The target was a bacterial protein containing an L,D-transpeptidase catalytic domain, and the binder was a helical miniprotein of 66 residues.

Target sequence: MDVIVEPTAQGWQVRLPDGRAFACAVGRGGVGTKRGEGDGMTPVGRWPVRRVLYRPDRIAPPSTSLPISAIDPTDGWCDDPNDPAHYNRPVTKPYPGSHEDMWRDDPLYDLLVILGFNDDPPVAGAGSAIFLHVARPGLAPTEGCVALPREALHIVISALTPASRLDIRPAPSHP

Starting binder: NEELSEKTFKEKKKFYIERIKLIIKFIFDFKKKGVLTEELKERLKKKLIKSIKELFKLIKKYKKQN

Co-folded model of the target and the binder:
């Protein structure tokens, strides 16, 4: 059953198959076709949900039927288009290429879901690191991820199965 | 099949050594804080072993060249 990311009159929301909906943040570049790193765009499409990651020093393991892993301080996520072998995949730090740190000082990655965007196989430079994660205060826009308040994220994660897809729908067009 | 320059060897060796030190530091820090869960310990141990193996492989490759 699909979990829907969709626009409403009040902003963006994540809607479960049972009808429950939660306000969410999307990318600062909007929702559409992603063109590469740094465009701030949340990619339209129907994406697999791969794995839950969590901060074991900050939260208990969440309830999930997905594969689950702890984050540790050596976890990075490669976004270096010059390293196609590791692009959009986990790496262990120190890593010489461009990457983001998965062990953050802020709470954004206390809990997250890896989405199957550009990962089978990755196309280097076409965009990386699209997750479902904890939102900033006020649902501030992301760099391309979908973000939910912490309580809502736990509820969504508990409803996800390996067969689930996150269906990110396009921004509104004119009537 | 590519030969390792001395510069490249030193750089790769430094990265593996830094990784090994970092992993050891985190294992001790998490144990001290009481947050070294079994899953976290297993992950860090696997990364440590892999890093040590890659360092030895790098050293053996460079010694064979020279």
């Amino acid at each position: 059953m699909d979990v829907i990311v969709e626009p409403t009159a009040q902003g963006w929301q994540v809607r479960l198959p049972d009808g429950r909906a939660f306000a969410c943040a999307v990318g600062r570049g909007g929702v559409g076709t992603k063109r590469g790193e740094g465009d701030g765009m949340t990619p339209v499409g129907r994406w697999p949900v791969r794995r839950v990651l969590y901060r074991p020093d900050r939260i208990a393991p969440p309830s999930t039927s997905l594969p689950i892993s702890a984050i540790d301080p050596t976890d990075g996520w490669c976004d270096d288009p010059n390293d196609p072998a590791h692009y959009n995949r986990p790496v262990t730090k120190p890593y010489p290429g461009s990457h983001e740190d998965m062990w953050r000082d802020d709470p954004l990655y206390d809990l997250l879901v890896i989405l199957g965007f550009n990962d089978d196989p990755p196309v280097a430079g076409a965009g990386s690191a699209i997750f479902l994660h904890v939102a900033r205060p006020g649902l501030a826009p992301t760099e391309g991820c979908v973000a939910l308040p912490r309580e809502a994220l736990h509820i969504v994660i508990s409803a996800l199965t390996p067969a689930s897809r996150l269906d990110i729908r396009p921004a509104p067009s004119h009537p | 099949n590519e030969e390792l320059s001395e510069k490249t060897f030193k750089e790769k060796k430094k990265f593996y050594i830094e990784r090994i030190k970092l992993i050891i530091k985190f294992i001790f820090d998490f144990k001290k804080k009481g947050v070294l869960t079994e899953e976290l310990k297993e992950r860090l141990k696997k990364k440590l072993i892999k890093s040590i193996k890659e360092l030895f492989k790098l050293i053996k490759k460079y010694k064979k060249q020279n």

The site consisted mostly of loops. Target residues D72 and D75 formed an acidic patch facing the binder's second helix, while P73, T74, T92, P94, P96 and W103 offered a less polar surface to its first helix. All structures and effects on binding described here were computed predictions, not measurements.

## Step 1: F15→V

Binder F15, in the first helix, rested against target P94 and P96. With F15→V applied, predicted binding was enhanced, and the variant became the working design. Valine only grazed P94, and binder V35 lost its contact with target D57. A large ring was apparently unnecessary here, although the contacts did not explain the gain.

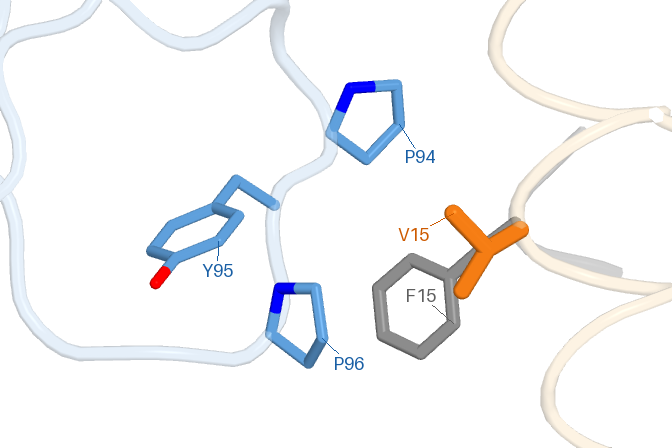
F15→V beside target P94, Y95 and P96, with the old side chain gray, the new one orange and target residues blue. These views use one predicted model apiece and draw its polar contacts as dashes; the text follows the consensus of the predictions, so the two can differ.

## Step 2: R19→K + L22→A

In the first helix, binder R19 lay against target T92 and P94 and hydrogen-bonded to their backbone, while L22 brushed target T74, K93 and P94. Predicted affinity for R19→K + L22→A was sharply down, and the pair was discarded. No reliable binding pose emerged. Lysine may have failed to reproduce arginine's branched hydrogen bonding, but the loss of leucine could also have mattered.

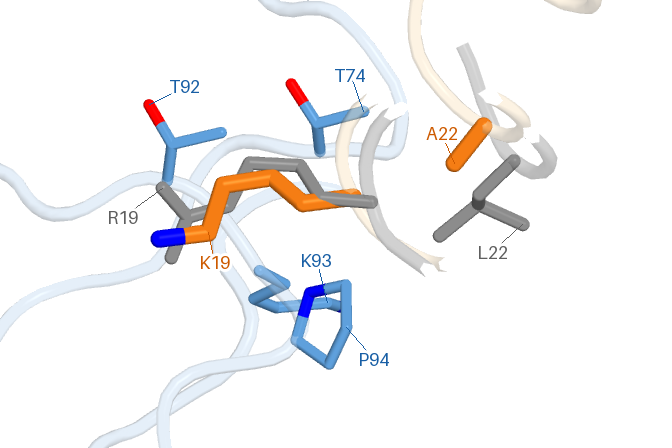
R19→K + L22→A near target T74, T92, K93 and P94.

## Step 3: R19→W + I23→H + R43→Y

Binder R19 held the target backbone at T92 and P94, and I23 grazed target T74. In the second helix, R43 hydrogen-bonded to the backbone of target A70 and formed salt bridges with D72 and D75. Introduced into the binder, these mutations severely compromised predicted affinity and were dropped. The complex could not be modelled with confidence, plausibly because bulky, neutral rings had replaced two charged anchors.

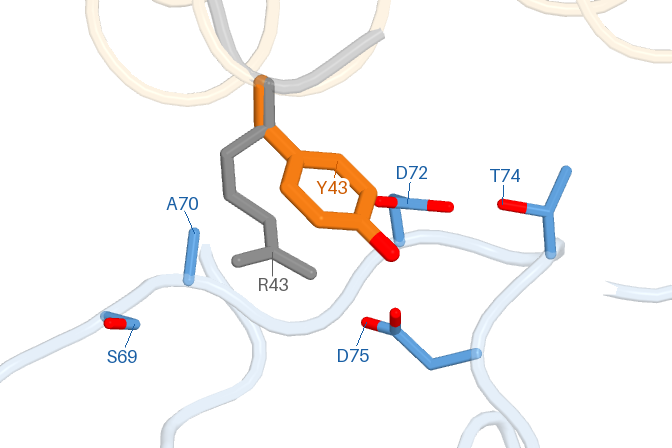
R43→Y, laid onto the earlier pose, near target A70, D72 and D75.

## Step 4: R19→L + K47→R

Binder R19, with its backbone hydrogen bonds, was now mutated alongside K47 of the second helix, which paired with target D72 and D75, hydrogen-bonded to T74 and touched T92. With both mutations applied, predicted binding was greatly reduced, and neither was kept. The binder found no dependable placement. Leucine's side chain cannot donate hydrogen bonds, a likely cause, though the effect of K47→R was not isolated.

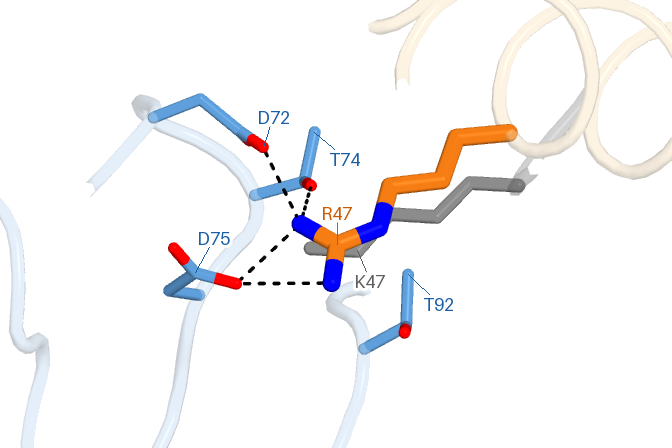
K47→R near target D72, T74, D75 and T92.

## Step 5: R19→V + L44→V

Binder R19 engaged target T92 and P94, and L44, in the second helix, leaned on target D72. Predicted affinity for R19→V + L44→V was essentially flat, so the working design stood.

The pose shifted. V19 met target K93 and P94, and V44 still touched D72. Binder Y16, L22 and I23 gained contacts with target P94, P73 and T74, respectively, while binder F26, F30 and L40 gave up some packing. The new contacts may have offset the lost hydrogen bonds.

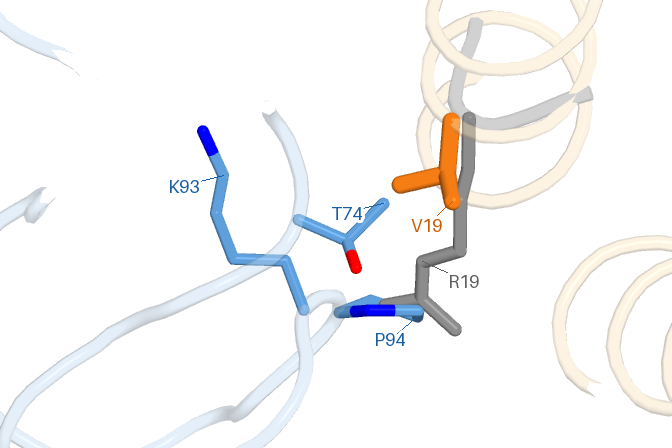
R19→V near target T74, K93 and P94, with the old binder laid onto the new pose.

## Step 6: L22→M + E39→Y + L40→V

Binder L22 lightly touched target T74, K93 and P94. In the second helix, E39 met target S69 and hydrogen-bonded to the A70 backbone, and L40 lay against target P56 and D72. Together, the mutations gave a much poorer predicted affinity and were set aside.

M22 settled against target T74 and P94, Y39 hydrogen-bonded to the backbone of target I68 instead of A70, and V40 reached only P56. Binder R43 and K47 also lost packing against target A70 and T92. Disturbance around the acidic patch may have outweighed the contacts gained along the first helix.

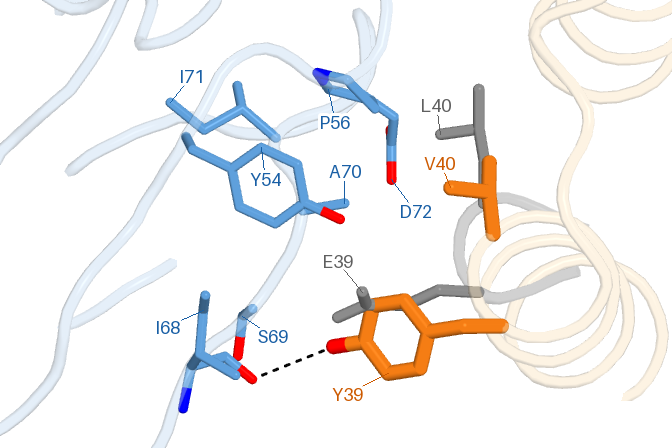
E39→Y + L40→V near target P56, I68, S69, A70 and D72.

## Step 7: R43→M

Binder R43 linked the backbone of target A70 with the D72 and D75 carboxylates. With R43→M applied, predicted binding was reduced, and arginine stayed. Methionine fitted against target A70, I71 and D72 but made neither the hydrogen bond nor the salt bridges, suggesting that nonpolar packing could not replace them.

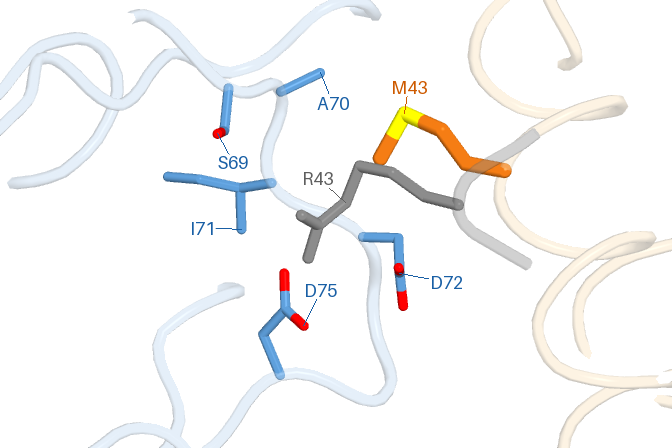
R43→M near target A70, I71, D72 and D75.

## Step 8: E39→D

Binder E39 touched target S69 and hydrogen-bonded to the A70 backbone. Predicted affinity for E39→D was about level, and the mutation was not adopted. The shorter aspartate hydrogen-bonded to target Y54 and rested on A70, so one polar contact probably stood in for another.

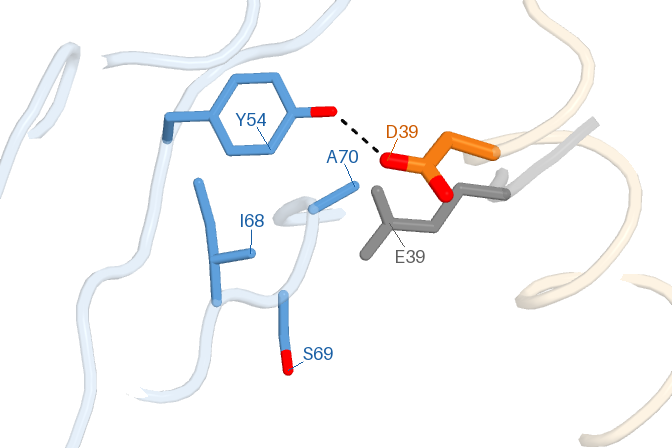
E39→D near target Y54, I68, S69 and A70.

## Step 9: R19→P

Binder R19 reached from within the first helix to the backbone of target T92 and P94. Introduced alone, R19→P gave a far weaker predicted affinity and was rejected. No credible pose remained. Proline cannot supply arginine's hydrogen bonds, and it may also have distorted the helix.

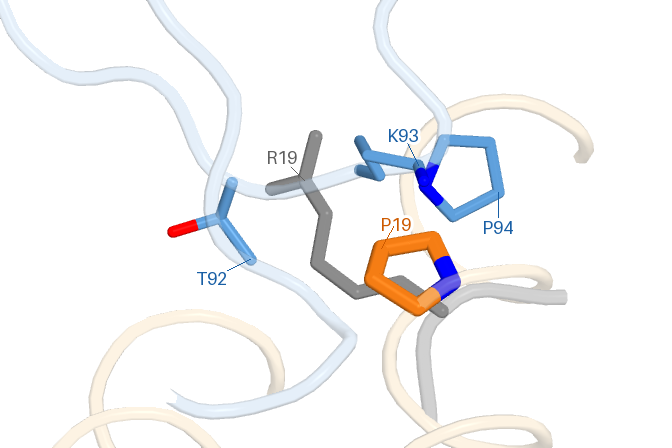
R19→P, laid onto the earlier pose, near target T92, K93 and P94.

## Step 10: F26→H + V35→I + R43→K

Binder F26, in the first helix, covered target P73 and T74. V35, in the loop between the helices, had no steady partner, and R43 engaged target A70, D72 and D75. With all three mutations applied, predicted binding was enhanced, and this became the working design.

H26 retained target P73, I35 reached target P56 and D57, and K43 preserved the backbone hydrogen bond and salt bridges. Binder F30 gained a contact with target D72 as binder L40 lost one. Isoleucine's extra reach was a plausible benefit, but its contribution was not isolated.

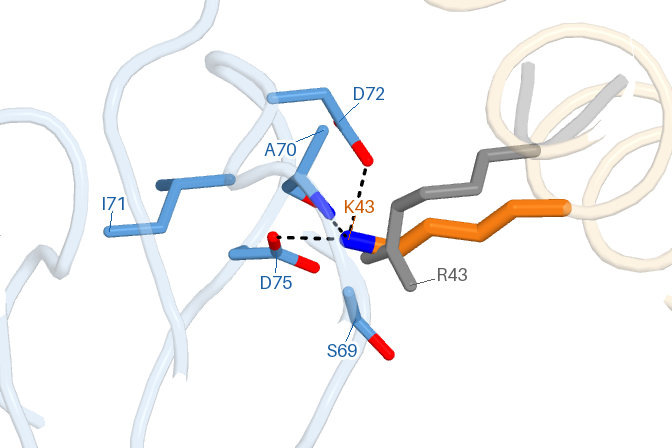
R43→K near target A70, D72 and D75.

## Step 11: R19→K + K43→R + K47→R

Binder R19 held the target backbone at T92 and P94, while K43 and K47 shared target D72 and D75. Predicted affinity after these charge-preserving swaps was roughly flat, and the working design was retained.

The pose, however, was different. K19 hydrogen-bonded to target P61 and S63, R43 paired with target D57 near the like-charged R55, and R47 lay along target D57, R58 and I59. The result therefore did not show that lysine and arginine were interchangeable at the original site.

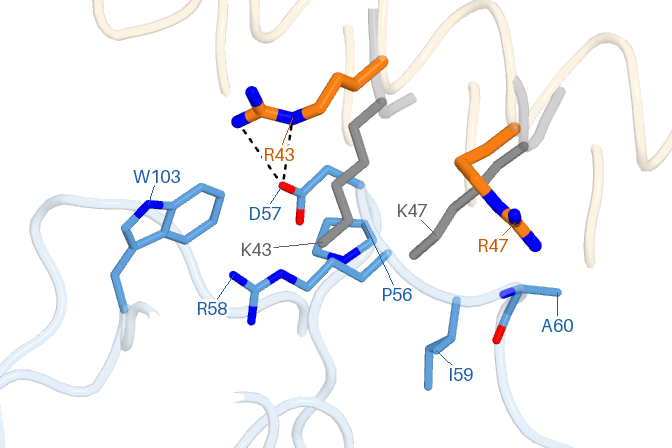
K43→R + K47→R near target D57, R58 and I59, with the old binder laid onto the new pose.

## Step 12: E18→Y + I35→L + K43→W

Binder E18, in the first helix, touched target P94, I35 met target P56 and D57, and K43 bound the acidic patch and the A70 backbone. Introduced together, the mutations severely compromised predicted affinity and were discarded. The binder's placement became uncertain. Losing the charge at position 43 was a likely contributor, consistent with step 7, though the other mutations could have added to the damage.

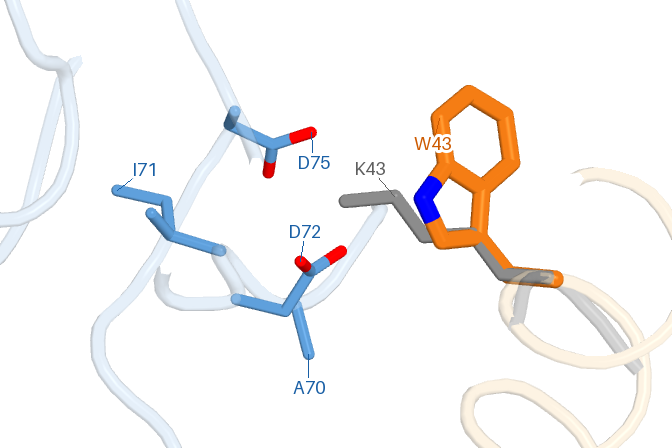
K43→W, laid onto the earlier pose, near target A70, I71, D72 and D75.

## Step 13: T8→E + K12→M

Binder T8 and K12, early in the first helix, made no lasting contact with the target. With T8→E + K12→M applied, predicted binding was enhanced, and both entered the working design. E8 still had no steady partner, but M12 lay against target P96. A flexible, nonpolar side chain suits a proline ring and may explain the gain, although an indirect effect of E8 remained possible.

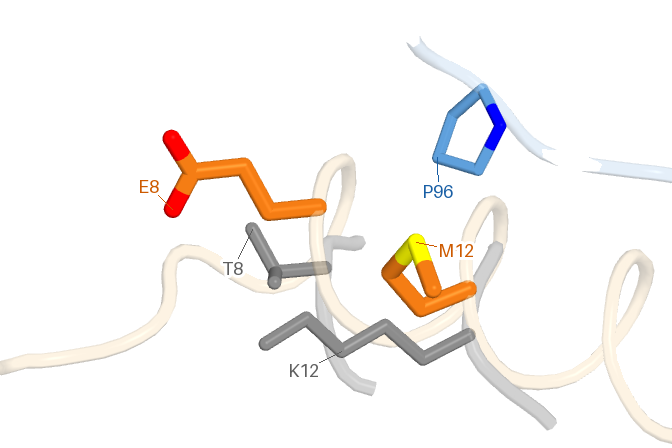
T8→E + K12→M, shown with target P96.

## Step 14: R19→V

Binder R19 still packed against target T92 and P94 and hydrogen-bonded to their backbone. Predicted affinity for R19→V alone was steeply down, so arginine remained. No trustworthy pose was found, probably because valine could not replace those bonds. The same mutation had been tolerated in step 5, but in an earlier design, alongside L44→V and with a shifted pose. That tolerance apparently depended on context.

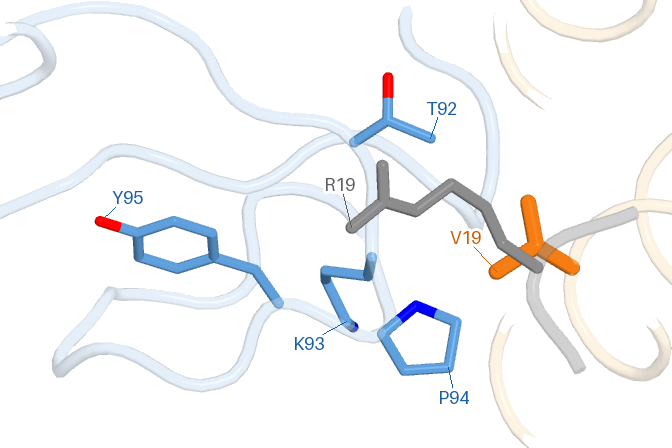
R19→V near target T92, K93, P94 and Y95.

## Step 15: H26→F

Binder H26 rested on target P73. Introduced into the binder, the reversion H26→F gave a predicted affinity that was about conserved, and histidine was kept. Phenylalanine touched both target P73 and T74, and binder L40 gained a contact with target A70. Either ring seemed adequate, hinting that the gain in step 10 owed more to the other mutations.

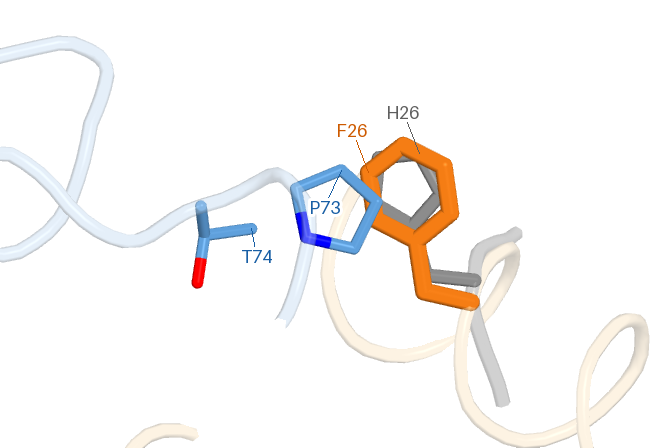
H26→F near target P73 and T74.

## What the predictions favored

The best design was the one from step 13. It carried T8→E + K12→M + F15→V + F26→H + V35→I + R43→K, had a confidently modelled interface, and was predicted to bind far better than the starting binder.

Final binder: NEELSEKEFKEMKKVYIERIKLIIKHIFDFKKKGILTEELKEKLKKKLIKSIKELFKLIKKYKKQN

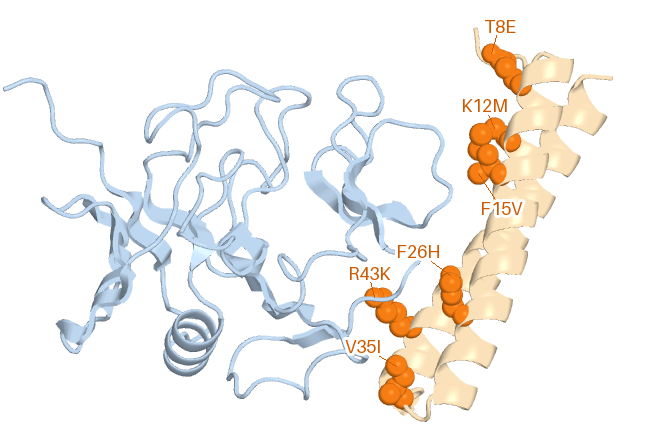
The final complex, with the target pale blue, the binder pale orange and side chains that differ from the start as orange spheres.

The predictions favored two polar anchors. One was arginine at binder position 19, hydrogen-bonded to the target backbone at T92 and P94. The other was positive charge at binder positions 43 and 47, both lysine in the best design, facing target D72 and D75.

Around these anchors, the favored binder packed against the target's proline-rich loops. It placed methionine at position 12 against target P96, a compact valine at 15 by P94, either histidine or phenylalanine at 26 on P73, phenylalanine at 30 against P73 and W103, and isoleucine at 35 by D57. Binder position 39 accepted either acidic residue.

The predictions argued against neutral side chains at binder position 43, against the combination L22→M + E39→Y + L40→V, and above all against replacing R19. Every variant lacking that arginine either fared far worse or held level in an altered pose.